Student: The target is a bacteriophage CI repressor-like protein from Marinifilaceae, possibly a single domain of it.

Target sequence: MNKHQKNNTPVKINELIREEMERQMIGPLALSEKLNIGTSSVYNFLEKSSLQVSRLWTISEALQYNFFKRLADQIDIKNPIDSRIAELENEINDLKKERDTLKEVIALLGGNR

Starting binder: MSEEVERVLAALRRRGRSEETVAAVRRILREALREPTERSAWRGAFAASQLPGALSPEDLEQVYRALRDAWRRR

Backbone model:
């Protein structure tokens, strides 16, 4: 089985930022004022596909849009804590089934009595 | 379409930008507007931002808006 998993290229962060700026009808000048940086710096990070996390944080605050959540929704990776919760829920369900079975046995014993 | 380009260039001339700068911006706008897309608009705006010391922040915003408006009209 030789499947190449390259069809799901992640959307680059600069493209996500530009998309949100367009939705809010906010241009590079206004963003530069919100960030208190030069307009050329805004054009620079909007052109590059890499960005420091601290910069993404301040951009997210300036636009009131959580780009971290947007990126997280695109990553098909579950944190171990999330997996552990699912495992515990399955264990709880199994224990409930065992409890219900035992209750049926007890009822049968008592009802025949 | 070329009417919007000439409006931007006229504004640059009124603000005292050199004919070399005006010619460079014209080339950028003409290329980006050949097939207006979001990508070509941003590439054009970025190219204008890289002209050394030629454009003020207001000039750059005007270039960006012209490219955006052309793309959105499609």
């Amino acid at each position: 089985m030789n499947k190449h998993q390259k069809n799901n290229t992640p959307v680059k962060i600069n493209e996500l930022i530009r998309e949100e700026m367009e939705r809010q009808m906010i241009g590079p000048l206004a963003l530069s004022e919100k960030l208190n940086i030069g307009t050329s710096s805004v054009y620079n990070f909007l052109e590059k596909s890499s960005l420091q996390v601290s910069r993404l944080w301040t951009i997210s605050e300036a636009l009131q849009y959580n780009f971290f959540k947007r990126l997280a929704d695109q990553i098909d990776i579950k944190n171990p804590i999330d997996s552990r919760i699912a495992e515990l829920e399955n264990e709880i369900n199994d224990l409930k089934k065992e409890r219900d079975t035992l209750k049926e046995v007890i009822a049968l014993l008592g009802g025949n009595r | 379409m070329s009417e919007e380009v000439e409006r931007v260039l006229a504004a640059l001339r009124r603000r005292g930008r050199s004919e070399e700068t005006v010619a460079a911006v014209r080339r950028i706008l003409r290329e980006a507007l050949r097939e207006p897309t979001e990508r070509s608009a941003w590439r054009g705006a970025f190219a204008a931002s890289q002209l050394p010391g030629a454009l003020s922040p207001e000039d750059l915003e005007q270039v960006y808006r012209a490219l955006r408006d052309a793309w959105r009209r499609r």

Tutor: The structures and outcomes we discuss are all computed predictions, not measurements, and real binding may differ.

Student: Does A45R+P57L help or hurt?

Tutor: It is predicted to hurt. In the starting binder, Ala45 rests against target Tyr43, while Pro57 only grazes target Leu29 and Thr39. With both swaps, the binder cannot be placed reliably. A long arginine may crowd the tyrosine, but either swap could be responsible. The starting design remains the parent, the one we build on.

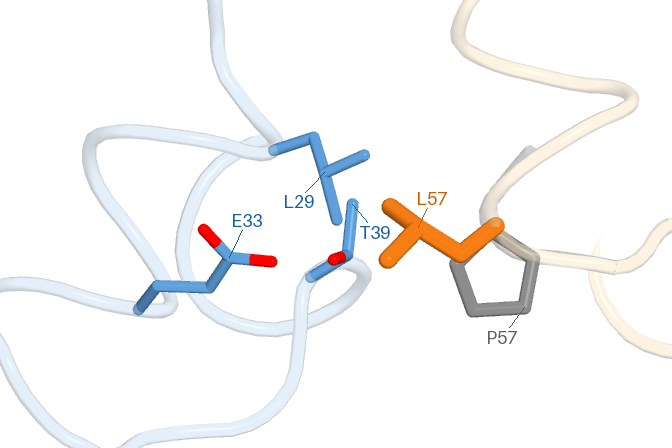
P57L is overlaid on the parent's pose, with the old side chain in gray, the new one in orange and target Leu29, Glu33 and Thr39 in blue. The close-ups each come from a single predicted structure, whose polar contacts are dashed; a bond that most other predictions lack is treated as absent in the text.

Student: Does Q50R make this a weaker binder?

Tutor: Not weaker; far stronger, in fact, by prediction. Gln50, in binder helix 3, only brushes target Asn44, whereas the longer, positive arginine forms a salt bridge with target Glu47. That pairing probably drives the gain. Binder Phe46 also picks up target Arg18 and Leu46, and binder Pro57 settles against target Thr39, while binder Trp42 and Ala45 lose touch with target Tyr43. This design becomes the parent.

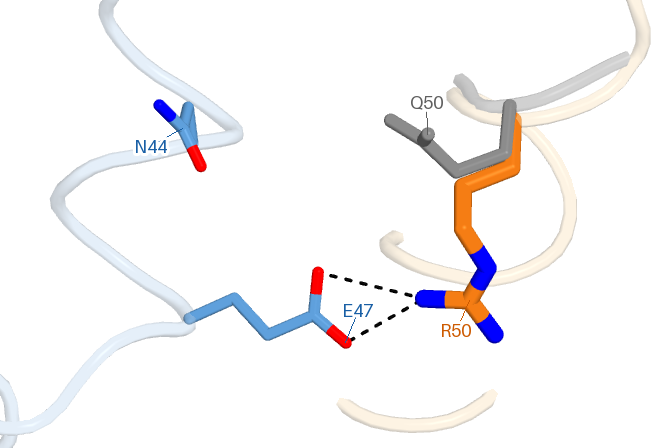
Q50R is shown with target Asn44 and Glu47.

Student: Does E38R+R43E impair binding?

Tutor: No, it improves predicted binding. Both swaps are in binder helix 3. Glu38 has no lasting contact, but Arg38 lies against target Glu22 and forms a salt bridge with it. Binder position 43 has no steady partner before or after. Binder Arg72 gives up its own bridge to that glutamate and, along with binder Arg68, now meets target Met25. The new charge pair is a plausible cause, though this design doesn't separate the swaps. Both carry forward.

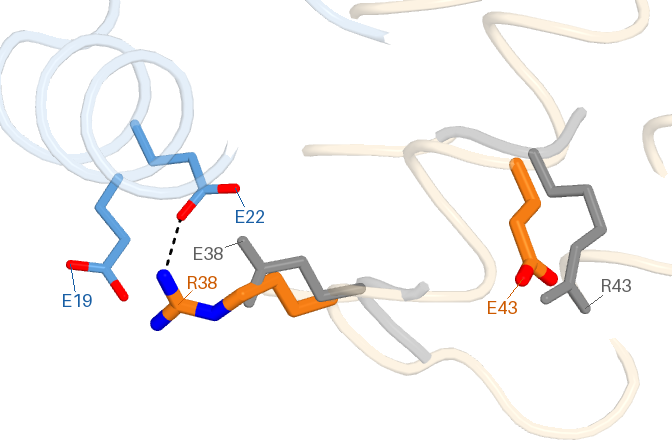
E38R+R43E is shown with target Glu19 and Glu22.

Student: Does V63I help or hurt?

Tutor: Neither; predicted binding is about the same. This position in binder helix 4 makes no sustained contact as valine or isoleucine, so the extra carbon presumably has nothing to offer the target. The parent keeps Val63.

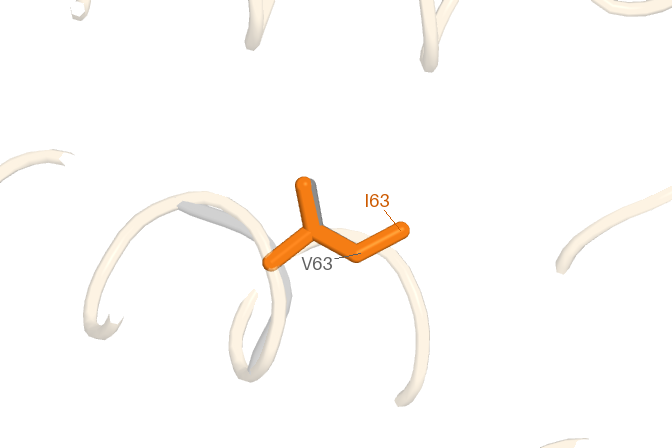
V63I is shown with no target residue near enough to draw.

Student: Would F46N+R50G weaken the binder?

Tutor: Yes, it is expected to be much weaker. In the parent's helix 3, Phe46 lies against target Tyr43, Leu46 and Glu47, and Arg50 pairs with that same glutamate. The new design has no dependable bound arrangement. Asparagine lacks the broad aromatic face, and glycine removes the charge and tends to loosen helices. Any of these might contribute, and neither swap is kept.

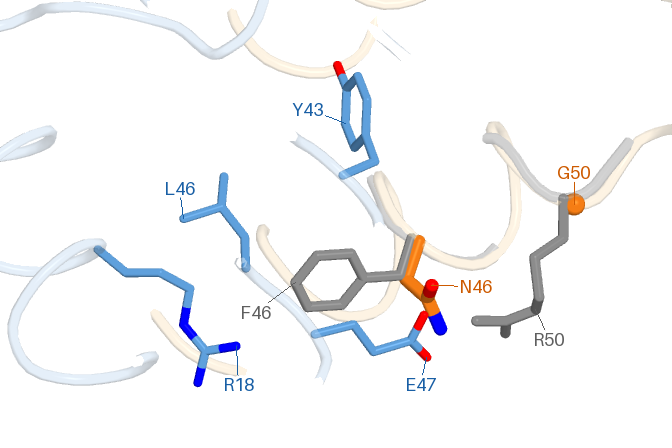
F46N+R50G is overlaid on the parent's pose beside target Arg18, Tyr43, Leu46 and Glu47.

Student: Is binding impaired by E61D?

Tutor: No, modelled binding improves. Glu61, in binder helix 4, touches target Gly27 and Leu29 and hydrogen-bonds to the latter's backbone. Aspartate has the same charge but is a carbon shorter, and retains only the packing against target Leu29. Binder Pro57 also eases away from target Thr39. The contacts don't explain the gain. This design is the new parent.

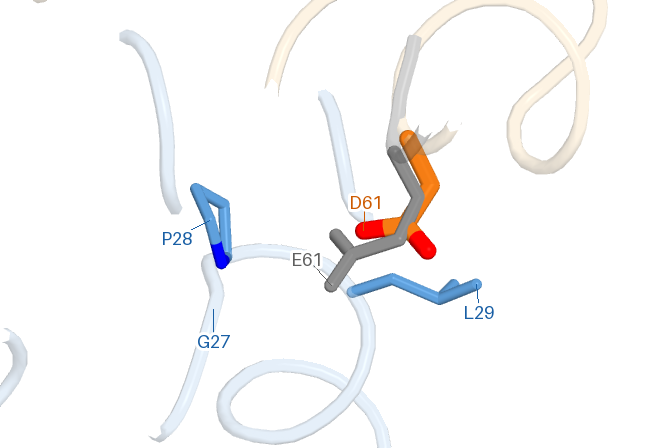
E61D is shown with target Gly27, Pro28 and Leu29.

Student: Does E35A+L60P help or hurt?

Tutor: It hurts badly in the prediction. Binder Glu35 sits in a loop without a regular target partner, while Leu60, in helix 4, presses against target Tyr43. After the swaps, the binder's placement is uncertain. Proline removes the leucine's bulk and tends to break helices, making it the likelier culprit, though the pair cannot prove that. The parent stands.

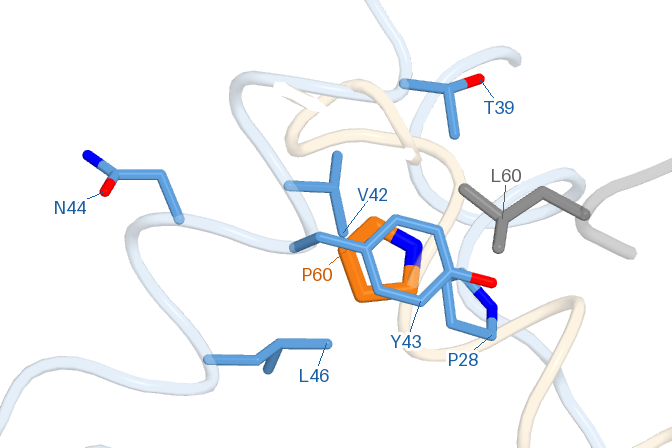
L60P is overlaid on the parent's pose among target residues including Pro28, Thr39, Tyr43 and Leu46.

Student: Can you tell me whether L60V alone makes a weaker binder?

Tutor: Yes, a far weaker one is predicted. Where binder Leu60 meets target Tyr43, valine yields no trustworthy complex. It is still hydrophobic, but shorter, branched nearer the backbone and less comfortable in a helix. Reach and shape therefore seem to matter here, and Leu60 stays.

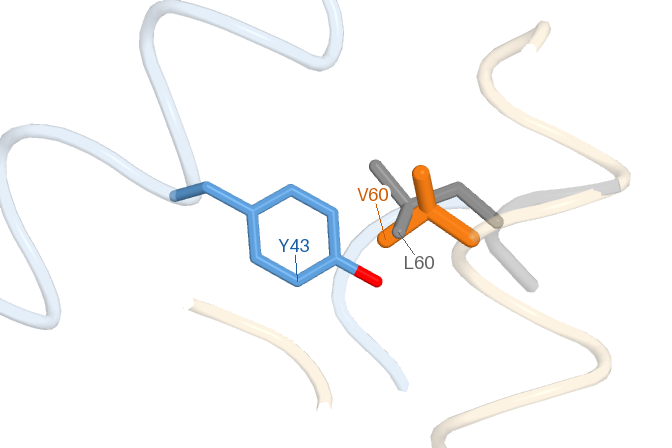
L60V is overlaid on the parent's pose next to target Tyr43.

Student: Does W42A impair binding to the target?

Tutor: Yes, predicted binding is severely impaired. Trp42, in binder helix 3, nestles against target Arg18, Pro28 and Leu46 and hydrogen-bonds to target Glu22. With alanine, no clear binding position emerges. A methyl group probably leaves most of that space empty, and it cannot make the hydrogen bond. The swap is dropped.

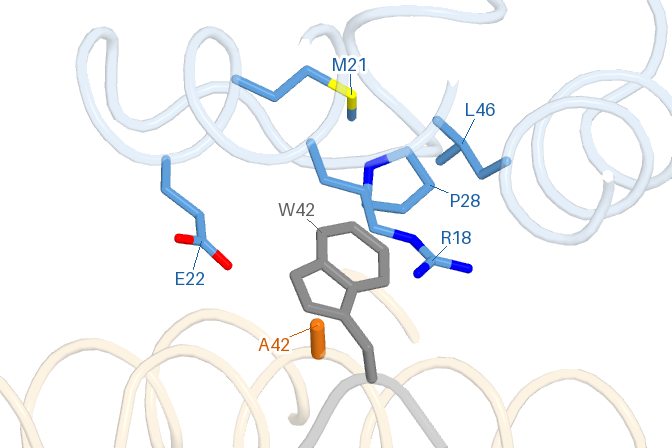
W42A is shown with target Arg18, Met21, Glu22, Pro28 and Leu46.

Student: And does D61V help or hurt?

Tutor: It is expected to hurt greatly. Binder Asp61 touches target Leu29, but the valine design cannot be docked with any certainty. That leucine lies near the start of a target helix, where exposed backbone amides often favor a negative charge nearby. This could be why aspartate and glutamate both serve better than a hydrophobic residue. The parent keeps Asp61.

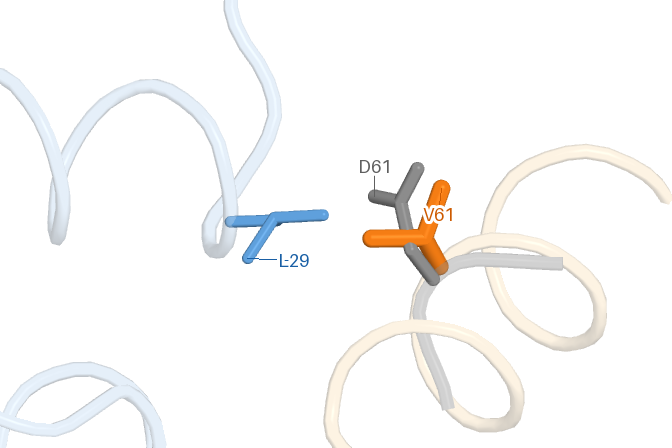
D61V is overlaid on the parent's pose next to target Leu29.

Student: Is the binder weaker with Y64I+W71R?

Tutor: Yes, far weaker, as modelled. In binder helix 4, Tyr64 covers target Gly27 and Pro28, and Trp71 leans on target Glu22. Replacing both rings leaves the complex unresolved. Flat rings fit well against glycine and proline, so losing that fit may matter. Arginine could in principle pair with the glutamate, but its separate effect is unknown. Neither swap carries forward.

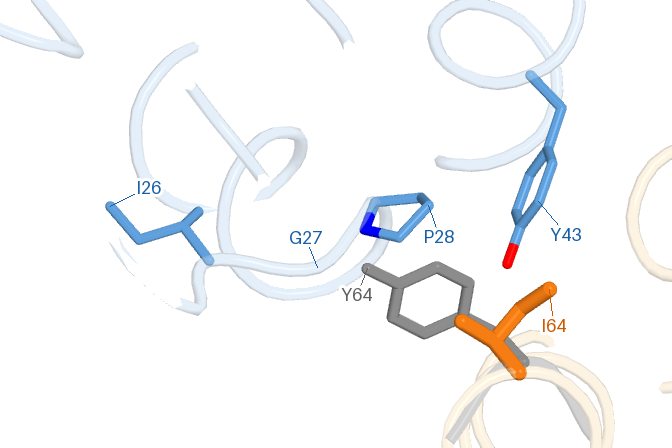
Y64I is overlaid on the parent's pose beside target Ile26, Gly27, Pro28 and Tyr43.

Student: Does R38E impair binding?

Tutor: Yes, computed binding is greatly impaired. Binder Arg38's salt bridge with target Glu22 gives way to negative charges close together, which probably repel. Binder Trp42 also loses its hydrogen bond to that glutamate, and binder Arg68 leaves target Met25. Since binder Glu43 is still present, this reversal isolates the value of Arg38, which stays.

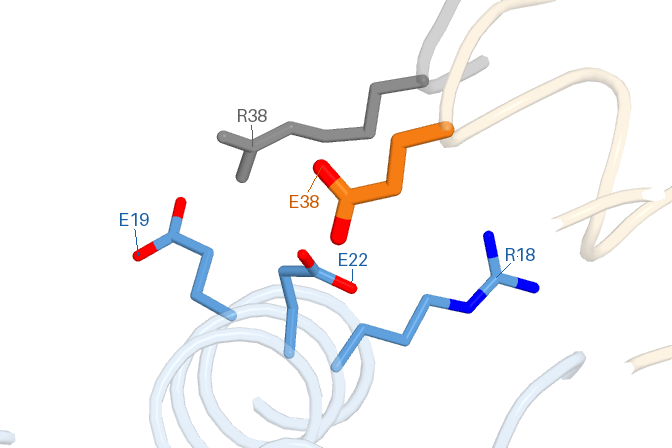
R38E is shown with target Arg18, Glu19 and Glu22.

Student: Would D61K+R72W help or hurt?

Tutor: It would hurt a great deal, according to the prediction. Binder Asp61 contacts target Leu29, while Arg72, further along helix 4, lies against target Met25 and hydrogen-bonds to the backbone of target Glu22. The altered binder finds no convincing placement. Lysine reverses an apparently useful charge, and tryptophan puts a rigid ring in place of a flexible chain, but the blame can't be divided. The parent is unchanged.

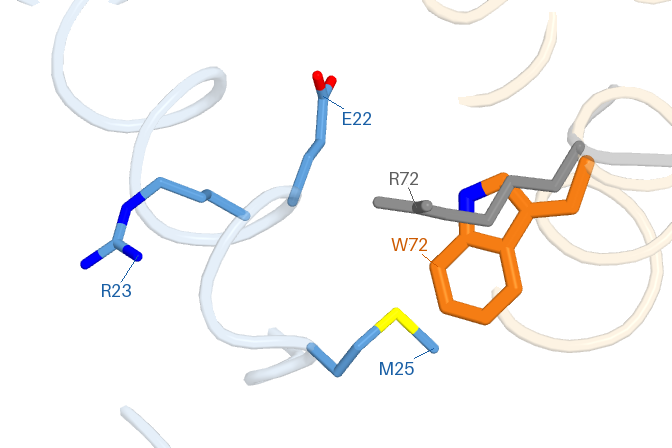
R72W is overlaid on the parent's pose beside target Glu22, Arg23 and Met25.

Student: Does W42Q make it a weaker binder?

Tutor: Yes, much weaker by prediction. Glutamine can donate a hydrogen bond, as binder Trp42 does to target Glu22, but has no ring to spread across target Arg18, Pro28 and Leu46. No reliable complex results, suggesting that a polar group alone is not enough. The tryptophan stays.

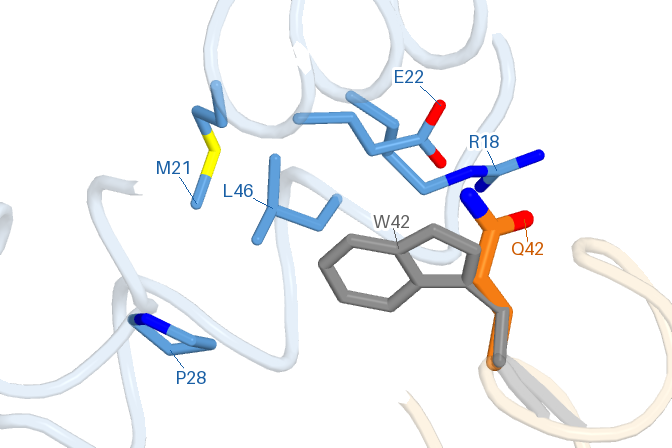
W42Q is overlaid on the parent's pose beside target Arg18, Met21, Glu22, Pro28 and Leu46.

Student: Is binding impaired with W42F?

Tutor: Yes, modelled binding falls sharply, and the binder's position becomes doubtful. Phenylalanine is aromatic, but smaller, and it lacks the ring nitrogen that can bond to target Glu22. Taken with alanine and glutamine, this suggests that the site needs tryptophan's breadth, perhaps together with its hydrogen bond. The parent keeps Trp42.

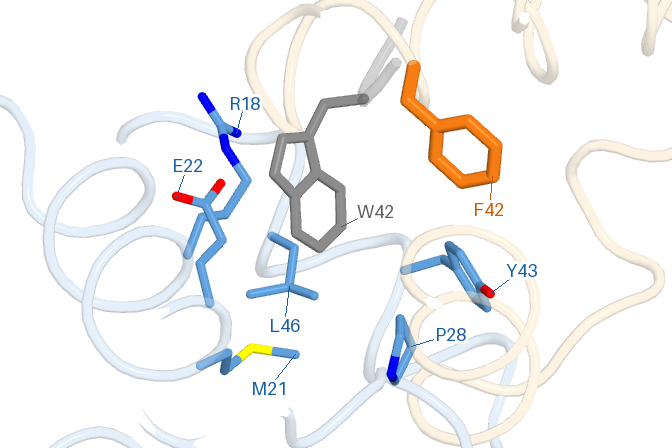
W42F is overlaid on the parent's pose among target residues including Arg18, Glu22, Pro28 and Leu46.

Student: Does P57M+Y64V help or hurt?

Tutor: It is predicted to hurt severely. In binder helix 4, Pro57 only skims target Leu29 and Thr39, whereas Tyr64 sits against target Gly27 and Pro28. The new design gives no credible arrangement from which to read contacts. Losing the tyrosine ring is again a reasonable suspect, but in both designs another swap accompanies it. The parent stands.

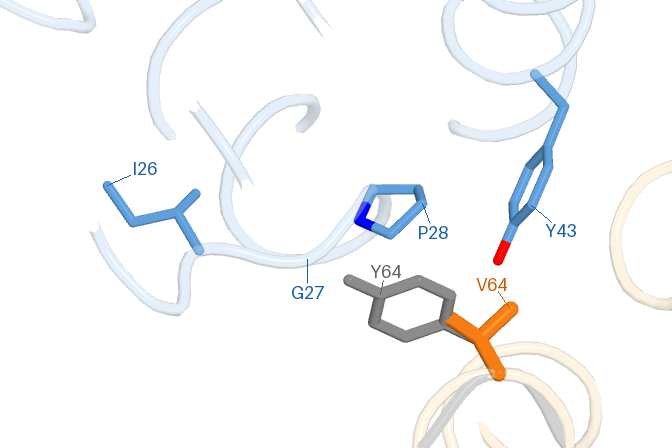
Y64V is overlaid on the parent's pose beside target Ile26, Gly27, Pro28 and Tyr43.

Student: Would R72N give a weaker binder?

Tutor: Yes, a far weaker one is expected, with no well-defined position on the target. Binder Arg72 reaches both target Met25 and the backbone of target Glu22. Asparagine can hydrogen-bond too, but is probably too short to do both jobs, and the lost charge may also count. Arg72 stays.

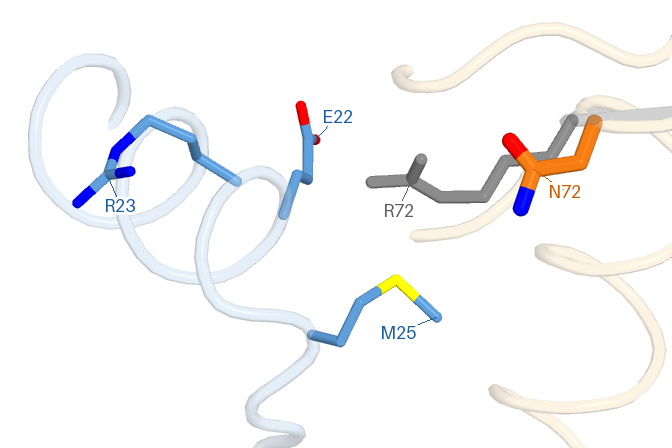
R72N is overlaid on the parent's pose beside target Glu22, Arg23 and Met25.

Student: Which design is best overall?

Tutor: The one carrying E38R+R43E+Q50R+E61D. It is predicted to bind far better than the starting design, and its interface is modelled with confidence.

Its sequence: MSEEVERVLAALRRRGRSEETVAAVRRILREALREPTRRSAWEGAFAASRLPGALSPEDLDQVYRALRDAWRRR

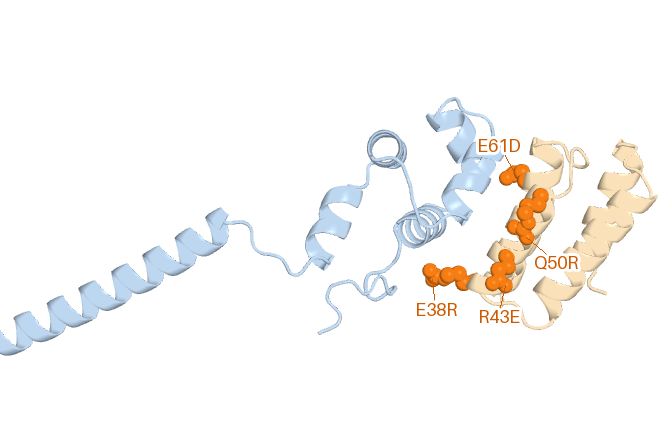
The whole final complex shows the target in pale blue and the binder in pale orange, with side chains that differ from the start as orange spheres.

Student: What does this target want from a binder?

Tutor: The predictions favor large hydrophobic side chains supported by well-placed charges. On binder helix 3, that means arginines at 38 and 50, pairing with target Glu22 and Glu47 respectively. Between them, tryptophan at 42 covers target Arg18, Pro28 and Leu46 and bonds to target Glu22. On binder helix 4, they favor leucine at 60 against target Tyr43, an acid at 61, preferably aspartate, beside target Leu29, and a long arginine at 72 reaching target Met25 and the Glu22 backbone.

The binder's Phe46, Tyr64 and Trp71 rings look worth keeping, though that evidence comes only from paired swaps. Binder Ser49 and Arg68 touch target Tyr43 and Met25 respectively, but are untested. The predictions argue against a negative charge facing target Glu22, smaller side chains at binder positions 42, 60 and 72, and giving up the acid at 61. Even conservative swaps such as W42F and L60V are expected to cost a great deal of binding.